Designing an antibody Fv against a bacterial DUF721 domain-containing protein

The site on this bacterial DUF721 domain-containing protein is mostly helical, with aliphatic and aromatic side chains set among charged residues and exposed backbone. A binder has to cover the nonpolar surface while giving the polar groups partners to replace the water they lose.

Target sequence: MEPIAEIIRRVLSRKGLEKGIKEAEVLGKWPQIAGTVLANHAEAVAIEKGILFLRVMDSAWRNELSLLSEELIKKINDDFGEKRVNRIHLI

Starting Fv: VH: QVQLQQSGAELARPGASVKLSCKASGYTENDRLMNWVKQRTGQGLEWIGEINIRVGLVYYNEKFKGKATLTADKSSSTAYMQLSSLTSEDSAVYFCTRTPLDDKGRPIGFAYWGQGTLVTVSA VL: QAVVTQESALTTSPGETVTLTCRSSTGAVTDRYYVNWVQEKPDHLFTGLIGGKFDRVPGVPARFSGSLIGDKAALTITGAQTEDEAIYFCALVGLFYPVFGGGTKLTVL

Modelled complex:
């Protein structure tokens, strides 16, 4: 007899795992989406509720990324074929 | 083996434009980064820019903004570079170079190179 | 503007170990940058050697290795061969944008 609590945990774990996998895909693909130059100046450190957190290495690129945020969001989502990111936050 | 086939030599007059191409063969879905590099006779290498051929995201060397325009045709895995308002300073060999990914998905920089395209600008 | 400086020429012999260096005018080359090494043979035959975090491009012989030595990037050829005679460029990708050094002509006698 299978405990109901274990069935529920398995279901919830699968839903949480799927969400975490999709977020991890964005972080893992950041260098190939952004390109070598941008990836060397901004590190994708986390994604939470569609907000991509980038750690920026210098002020010149911070200004550049600020101006390109909407275009970059579109490029990321187009690469995945679905909306994965809705906002970029620069750290 | 990845191969990059570049278009043939160009002879142009000052003020004209030329469009160079670079087609990748042995293409994989994961490798999208293409760089362009300039080499003038007796001089070193200058990085022009990088394009992600899948989505068209481009980054330029400031020196080449307004001179070079990078585009791509994702369906044919072909990258293009247009040089505008040509002067004698644009006479050079131009290379495309591809940035593949390693086993962990990280870019490996300037790994594979095309054969180069000679551009000659003369009156 | 960043300037990337390399030795203009070096001479070695078959079987010897030789090290080429790559220096930035903007400061020390650190491990937060991707350092690339590229080989040029006649006629405009370019081959990538080292990229990423000092990873060899697939098919590059193991005698080629990249590292940091002090404040510079380095390419070491352990047991140089006559076919290694070439011009070697470094590129520092961790600057505002990639900058190539002037190249080192390596002669193997």

Numbering runs sequentially along each chain, not by an antibody scheme. All structures and binding effects here are computed, so experiments could tell a different story.

1. The first mutant combines heavy-chain Leu57→Ile + light-chain Val93→Ser. The leucine, in CDR-H2, rests on target Ala34 and Lys75, while the CDR-L3 valine grazes target Thr36 and Asn40. Predicted binding is essentially unchanged, and the starting Fv remains the reference. The isoleucine keeps only Lys75 and the serine makes a backbone hydrogen bond to Asn40, so small losses and gains may cancel.

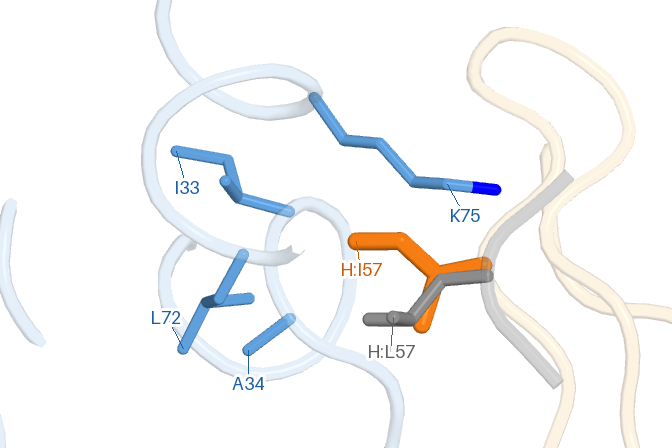
Heavy-chain Leu57→Ile, with the old side chain gray, the new one orange, and target Ile33, Ala34, Leu72 and Lys75 blue. The close-ups each come from a single predicted structure, whose polar contacts are dashed; some don't hold up in repeat predictions, and the text doesn't count them.

2. Heavy-chain Leu57→Phe alone replaces the same leucine over target Ala34 and Lys75. Computed binding goes up sharply, and this mutant becomes the reference. The ring keeps both contacts and reaches target Leu38, Glu71 and Leu72, while heavy-chain Tyr59 gains a hydrogen bond to target Glu64. Phenylalanine probably fills a largely nonpolar hollow between helices that neither leucine nor isoleucine can span.

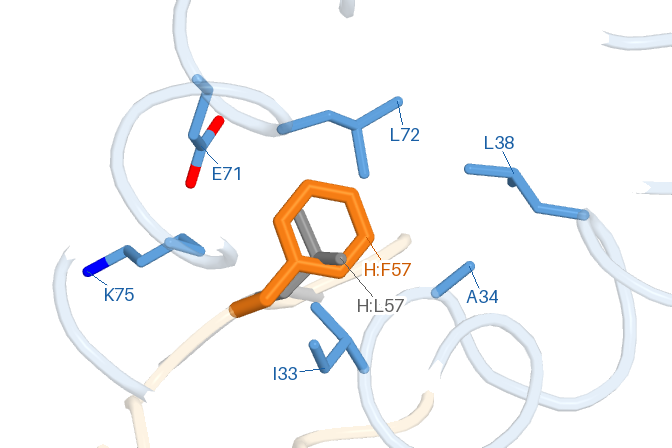
Heavy-chain Leu57→Phe among target Ala34, Leu38, Glu71, Leu72 and Lys75.

3. In heavy-chain Leu33→Gln + light-chain Gly94→His, the original CDR-H1 leucine covers target Gly35, and the CDR-L3 glycine brushes target Asn40 and His41. Predicted binding is greatly reduced. No reliable pose emerges to explain it. Burying a polar amide or crowding the glycine's space could each be responsible.

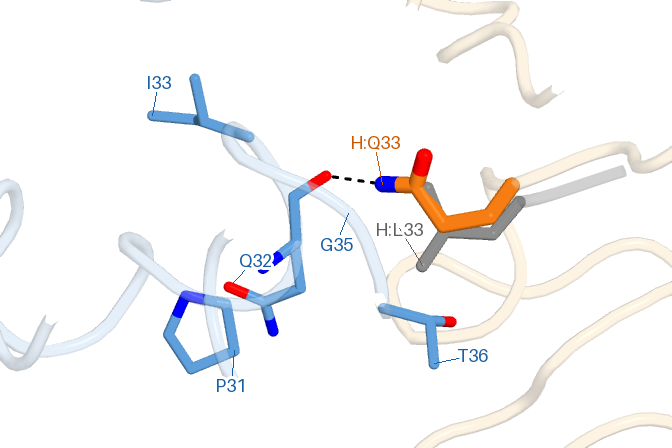
Heavy-chain Leu33→Gln near target Pro31, Gln32 and Gly35.

4. Heavy-chain Asn52→Ser + Arg54→Lys alters CDR-H2. The asparagine hydrogen-bonds to the backbone of target Gln32, and the arginine pairs with target Asp79 but lies near the like charge of target Lys29. This mutant is expected to be a stronger binder, and both substitutions carry forward. Serine bonds to the backbone of target Gln32 and Ile33, while lysine forms salt bridges with target Glu25 and Asp79. Heavy-chain Phe57 also reaches target Leu68. A closer fit and less repulsion may both help, but their effects cannot be separated.

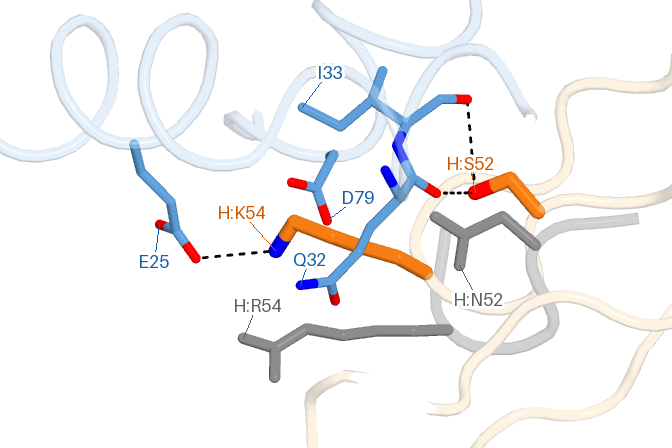
Heavy-chain Asn52→Ser + Arg54→Lys with target Glu25, Gln32, Ile33 and Asp79.

5. Next is heavy-chain Val55→Ile + Gly109→Pro. The valine lies against target Ile33, Lys75 and Asp79, whereas the CDR-H3 glycine has no persistent contact. Predicted binding is improved, making this the reference. Isoleucine adds target Ile76, and proline just brushes target Thr36. Heavy-chain Glu50 gains a bond to the backbone of target Val37, though the salt bridge to target Glu25 goes. Extra packing or a stiffer CDR-H3 could account for the gain.

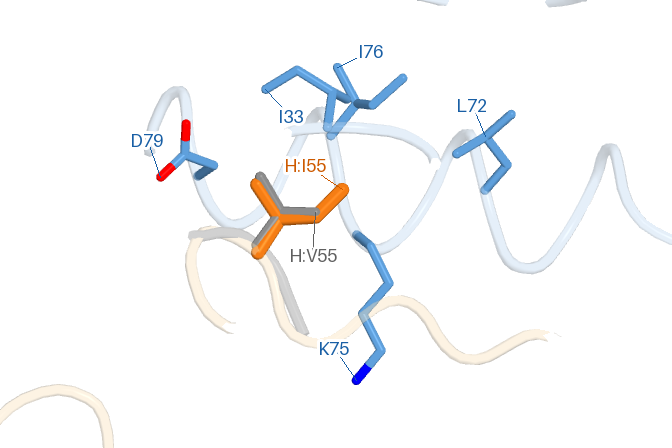
Heavy-chain Val55→Ile beside target Ile33, Lys75, Ile76 and Asp79.

6. Heavy-chain Ile55→Val + Gly56→Ala shortens the side chain touching target Ile76 and adds a methyl to a glycine that skims target Lys75. Computed binding stays about level, and the reference stands. Valine loses Ile76, and alanine hardly engages Lys75. The Ile76 contact therefore seems to matter little, unless alanine compensates for it.

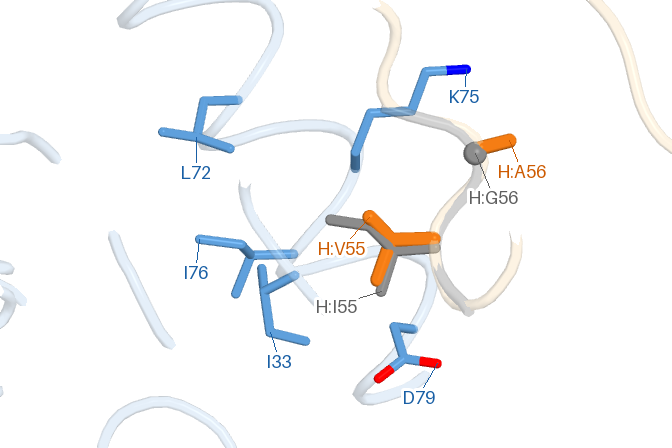
Heavy-chain Ile55→Val + Gly56→Ala with target Ile33, Lys75, Ile76 and Asp79.

7. Heavy-chain Phe57→Lys + Leu101→Arg replaces the ring lying among target Leu38, Leu68 and Leu72, along with a CDR-H3 leucine on target Gln32. The mutant is expected to be a much weaker binder, and its placement is uncertain. A positive charge among leucines and beside target Lys75 is a plausible cause, although the arginine may contribute.

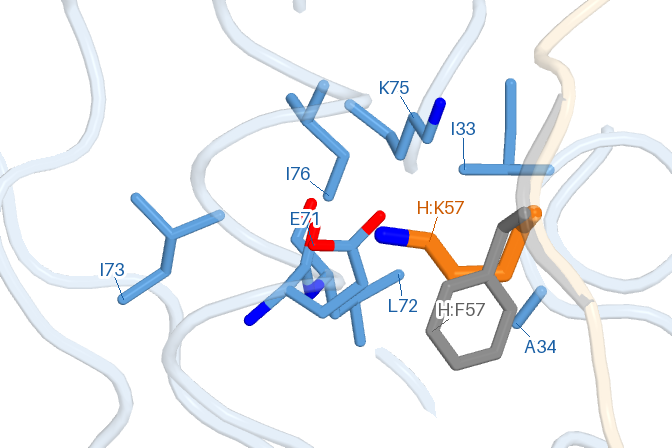
Heavy-chain Phe57→Lys near target Ala34, Glu71, Leu72 and Lys75.

8. Light-chain Pro98→Leu changes a CDR-L3 residue seated against target Val37. Computed binding goes down steeply. The pose shifts, leucine only grazes target Thr36 and Val37, and heavy-chain Glu50 loses its bond to the Val37 backbone. Heavy-chain Leu33 also leaves target Pro31 and Gln32. The compact proline probably provides a fit that holds both chains in register.

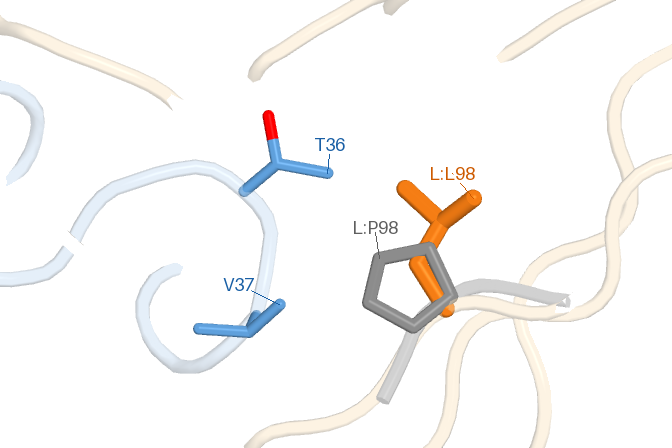
Light-chain Pro98→Leu beside target Thr36 and Val37.

9. Light-chain Leu95→Ile + Phe96→Tyr also falls in CDR-L3. The leucine's backbone bonds to target His41, and the phenylalanine contacts target Ala60, Trp61 and Glu64, with a backbone hydrogen bond to Trp61. Predicted binding is reduced. Isoleucine makes no lasting contact, and tyrosine retains only the packing against Trp61. Either the branching near the backbone or the added hydroxyl may unseat the loop.

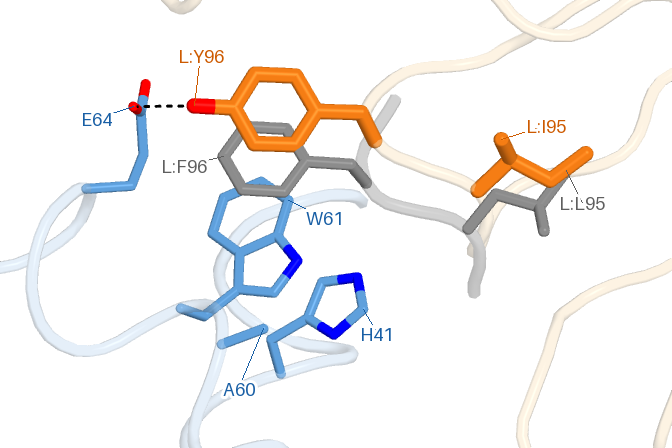
Light-chain Leu95→Ile + Phe96→Tyr with target His41, Ala60, Trp61 and Glu64.

10. Light-chain Tyr34→Arg + Phe96→Tyr changes a CDR-L1 tyrosine resting on target Thr36 and the same ring beside target Trp61. Here computed binding goes down a long way. Arginine scarcely reaches target Asn40, and the new tyrosine is left with a glancing contact to target His41. Losing two aromatic contacts together probably explains the size of the drop.

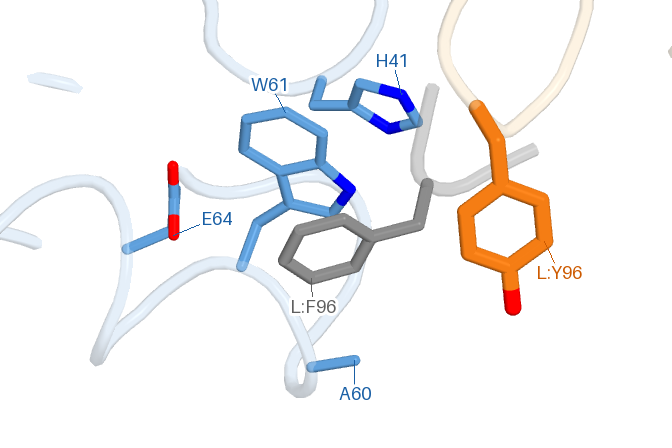
Light-chain Phe96→Tyr near target His41, Ala60, Trp61 and Glu64.

11. Light-chain Tyr34→Arg + Leu95→Ile replaces residues that meet target Thr36 and His41, respectively. This mutant is expected to be a weaker binder. The backbone bond to His41 survives, but arginine again only skims target Asn40, and light-chain Phe96 loses target Ala60. The penalty is smaller than in the previous mutant, perhaps because that phenylalanine is retained.

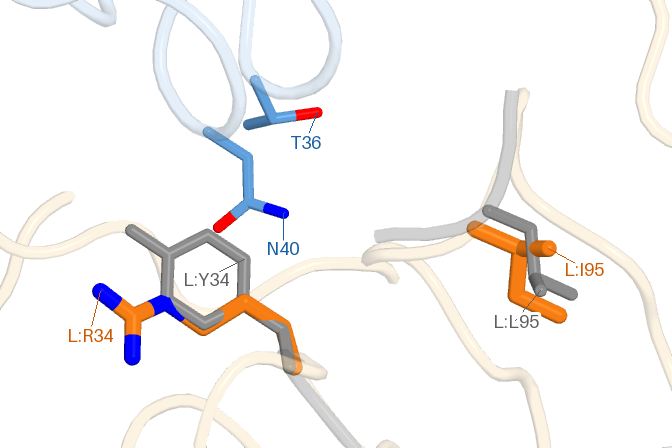
Light-chain Tyr34→Arg + Leu95→Ile with target Thr36 and Asn40.

12. Light-chain Leu95→Ile now appears alone, at the residue whose backbone bonds to target His41. Predicted binding is reduced. The bond switches to target Trp61, and light-chain Arg32 loses hydrogen bonds to target Asn40 and His41 and a salt bridge to target Asp58. Branching at the β-carbon seems to disturb the neighbouring loops, and could explain much of the loss in mutants 9 and 11.

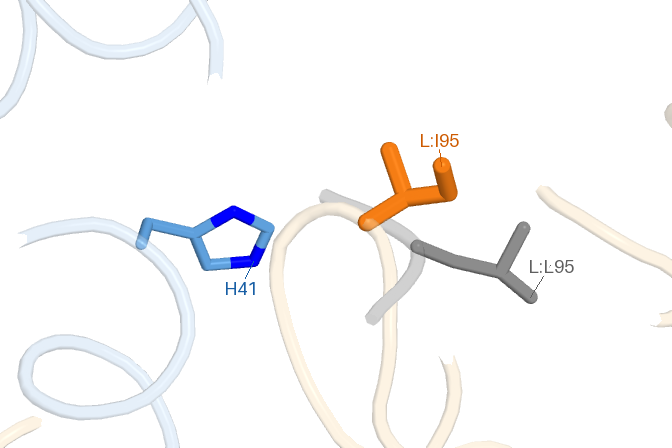
Light-chain Leu95→Ile beside target His41.

13. Heavy-chain Ile55→Val + light-chain Pro98→Gly trims side chains touching target Ile76 and Val37, respectively. Computed binding goes down heavily, with no dependable pose. Since the valine is tolerated in mutant 6, suspicion falls on glycine, which removes both proline's packing surface and its backbone restraint.

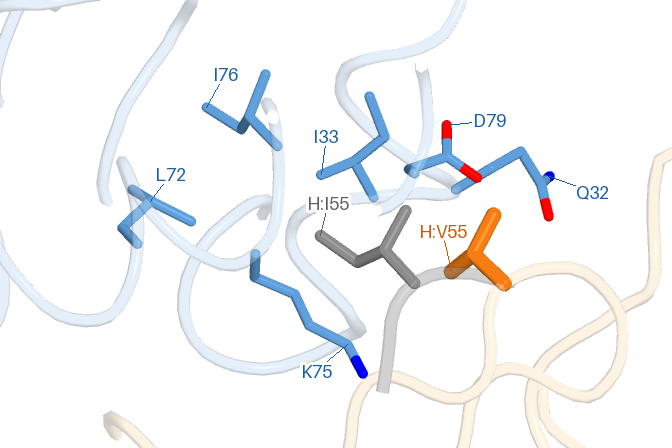
Heavy-chain Ile55→Val among target Ile33, Lys75, Ile76 and Asp79.

14. Heavy-chain Glu50→Met + Lys54→Arg changes two charged residues. The glutamate lies over target Gly35 and Thr36, bonding to the Thr36 side chain and the backbone of target Thr36 and Val37. The lysine touches target Ile33 and pairs with target Asp79. Predicted binding is severely reduced, and the complex cannot be placed with confidence. Arginine is accommodated in earlier references, so the likelier cause is methionine's inability to replace those hydrogen bonds.

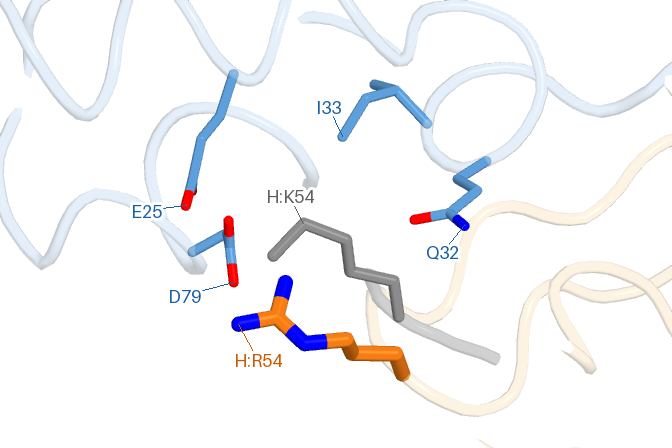
Heavy-chain Lys54→Arg near target Glu25, Gln32, Ile33 and Asp79.

15. Heavy-chain Ile55→Val + light-chain Gly94→Arg alters the isoleucine on target Ile76 and the glycine close to target Asn40 and His41. A far weaker binder is expected, and no trustworthy pose is found. Taken with mutants 3 and 6, this suggests that the glycine's position cannot accept bulk, or needs a backbone shape that glycine allows.

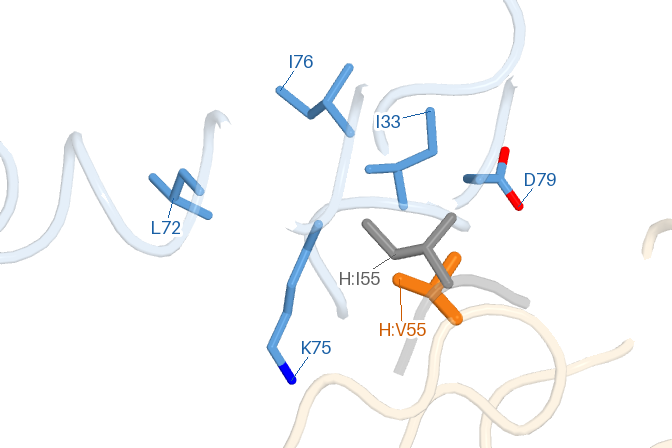
Heavy-chain Ile55→Val with target Ile33, Leu72, Lys75 and Ile76.

16. Heavy-chain Leu101→Val shortens the CDR-H3 side chain lying on target Gln32. Predicted binding is about the same, so the reference is kept. Valine still touches Gln32, which suggests that this contact does not need leucine's length.

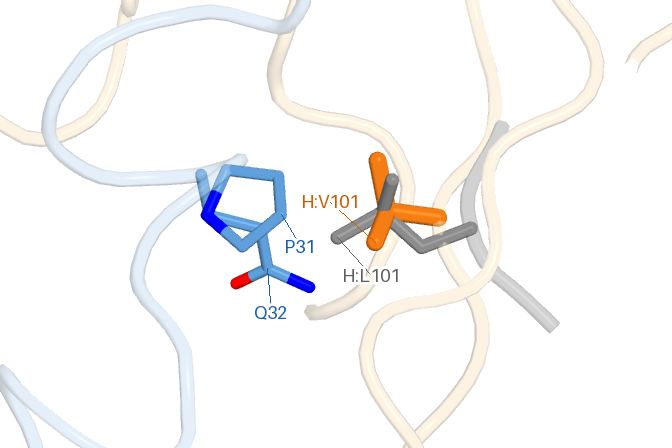
Heavy-chain Leu101→Val beside target Pro31 and Gln32.

The best design overall is mutant 5, carrying heavy-chain Asn52→Ser + Arg54→Lys + Val55→Ile + Leu57→Phe + Gly109→Pro and the original light chain. It is expected to be a much stronger binder than the starting Fv, and its interface is modelled with confidence.

Final Fv: VH: QVQLQQSGAELARPGASVKLSCKASGYTENDRLMNWVKQRTGQGLEWIGEISIKIGFVYYNEKFKGKATLTADKSSSTAYMQLSSLTSEDSAVYFCTRTPLDDKGRPIPFAYWGQGTLVTVSA VL: QAVVTQESALTTSPGETVTLTCRSSTGAVTDRYYVNWVQEKPDHLFTGLIGGKFDRVPGVPARFSGSLIGDKAALTITGAQTEDEAIYFCALVGLFYPVFGGGTKLTVL

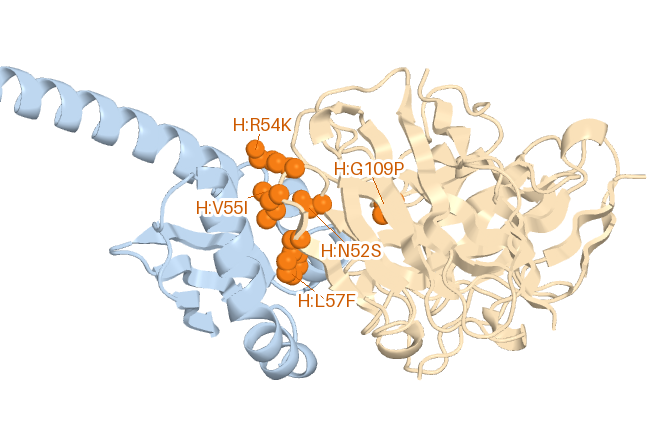
The whole final complex, with the target pale blue, the binder pale orange and the side chains that differ from the start as orange spheres.

Against this target, the predictions most clearly favor phenylalanine at heavy-chain 57, reaching target Leu38, Leu68 and Leu72. Nearby in the heavy chain, they favor a hydrogen-bond acceptor such as Glu50 facing target Thr36 and Val37. Small, polar heavy-chain Ser52 by the target backbone and Lys54 by target Asp79 are supported as a pair, as are heavy-chain Ile55 and Pro109. Valine appears tolerable at heavy-chain 55 and 101.

In the light chain, the predictions favor compact Pro98 on target Val37 and leucine over isoleucine at 95. With less certainty, they also favor light-chain Phe96 against target Trp61, aromatic light-chain Tyr34 on target Thr36, and glycine at light-chain 94. They argue against reshaping CDR-L3 and, on the evidence of paired substitutions only, against a charge at heavy-chain 57 or a nonpolar residue at heavy-chain 50.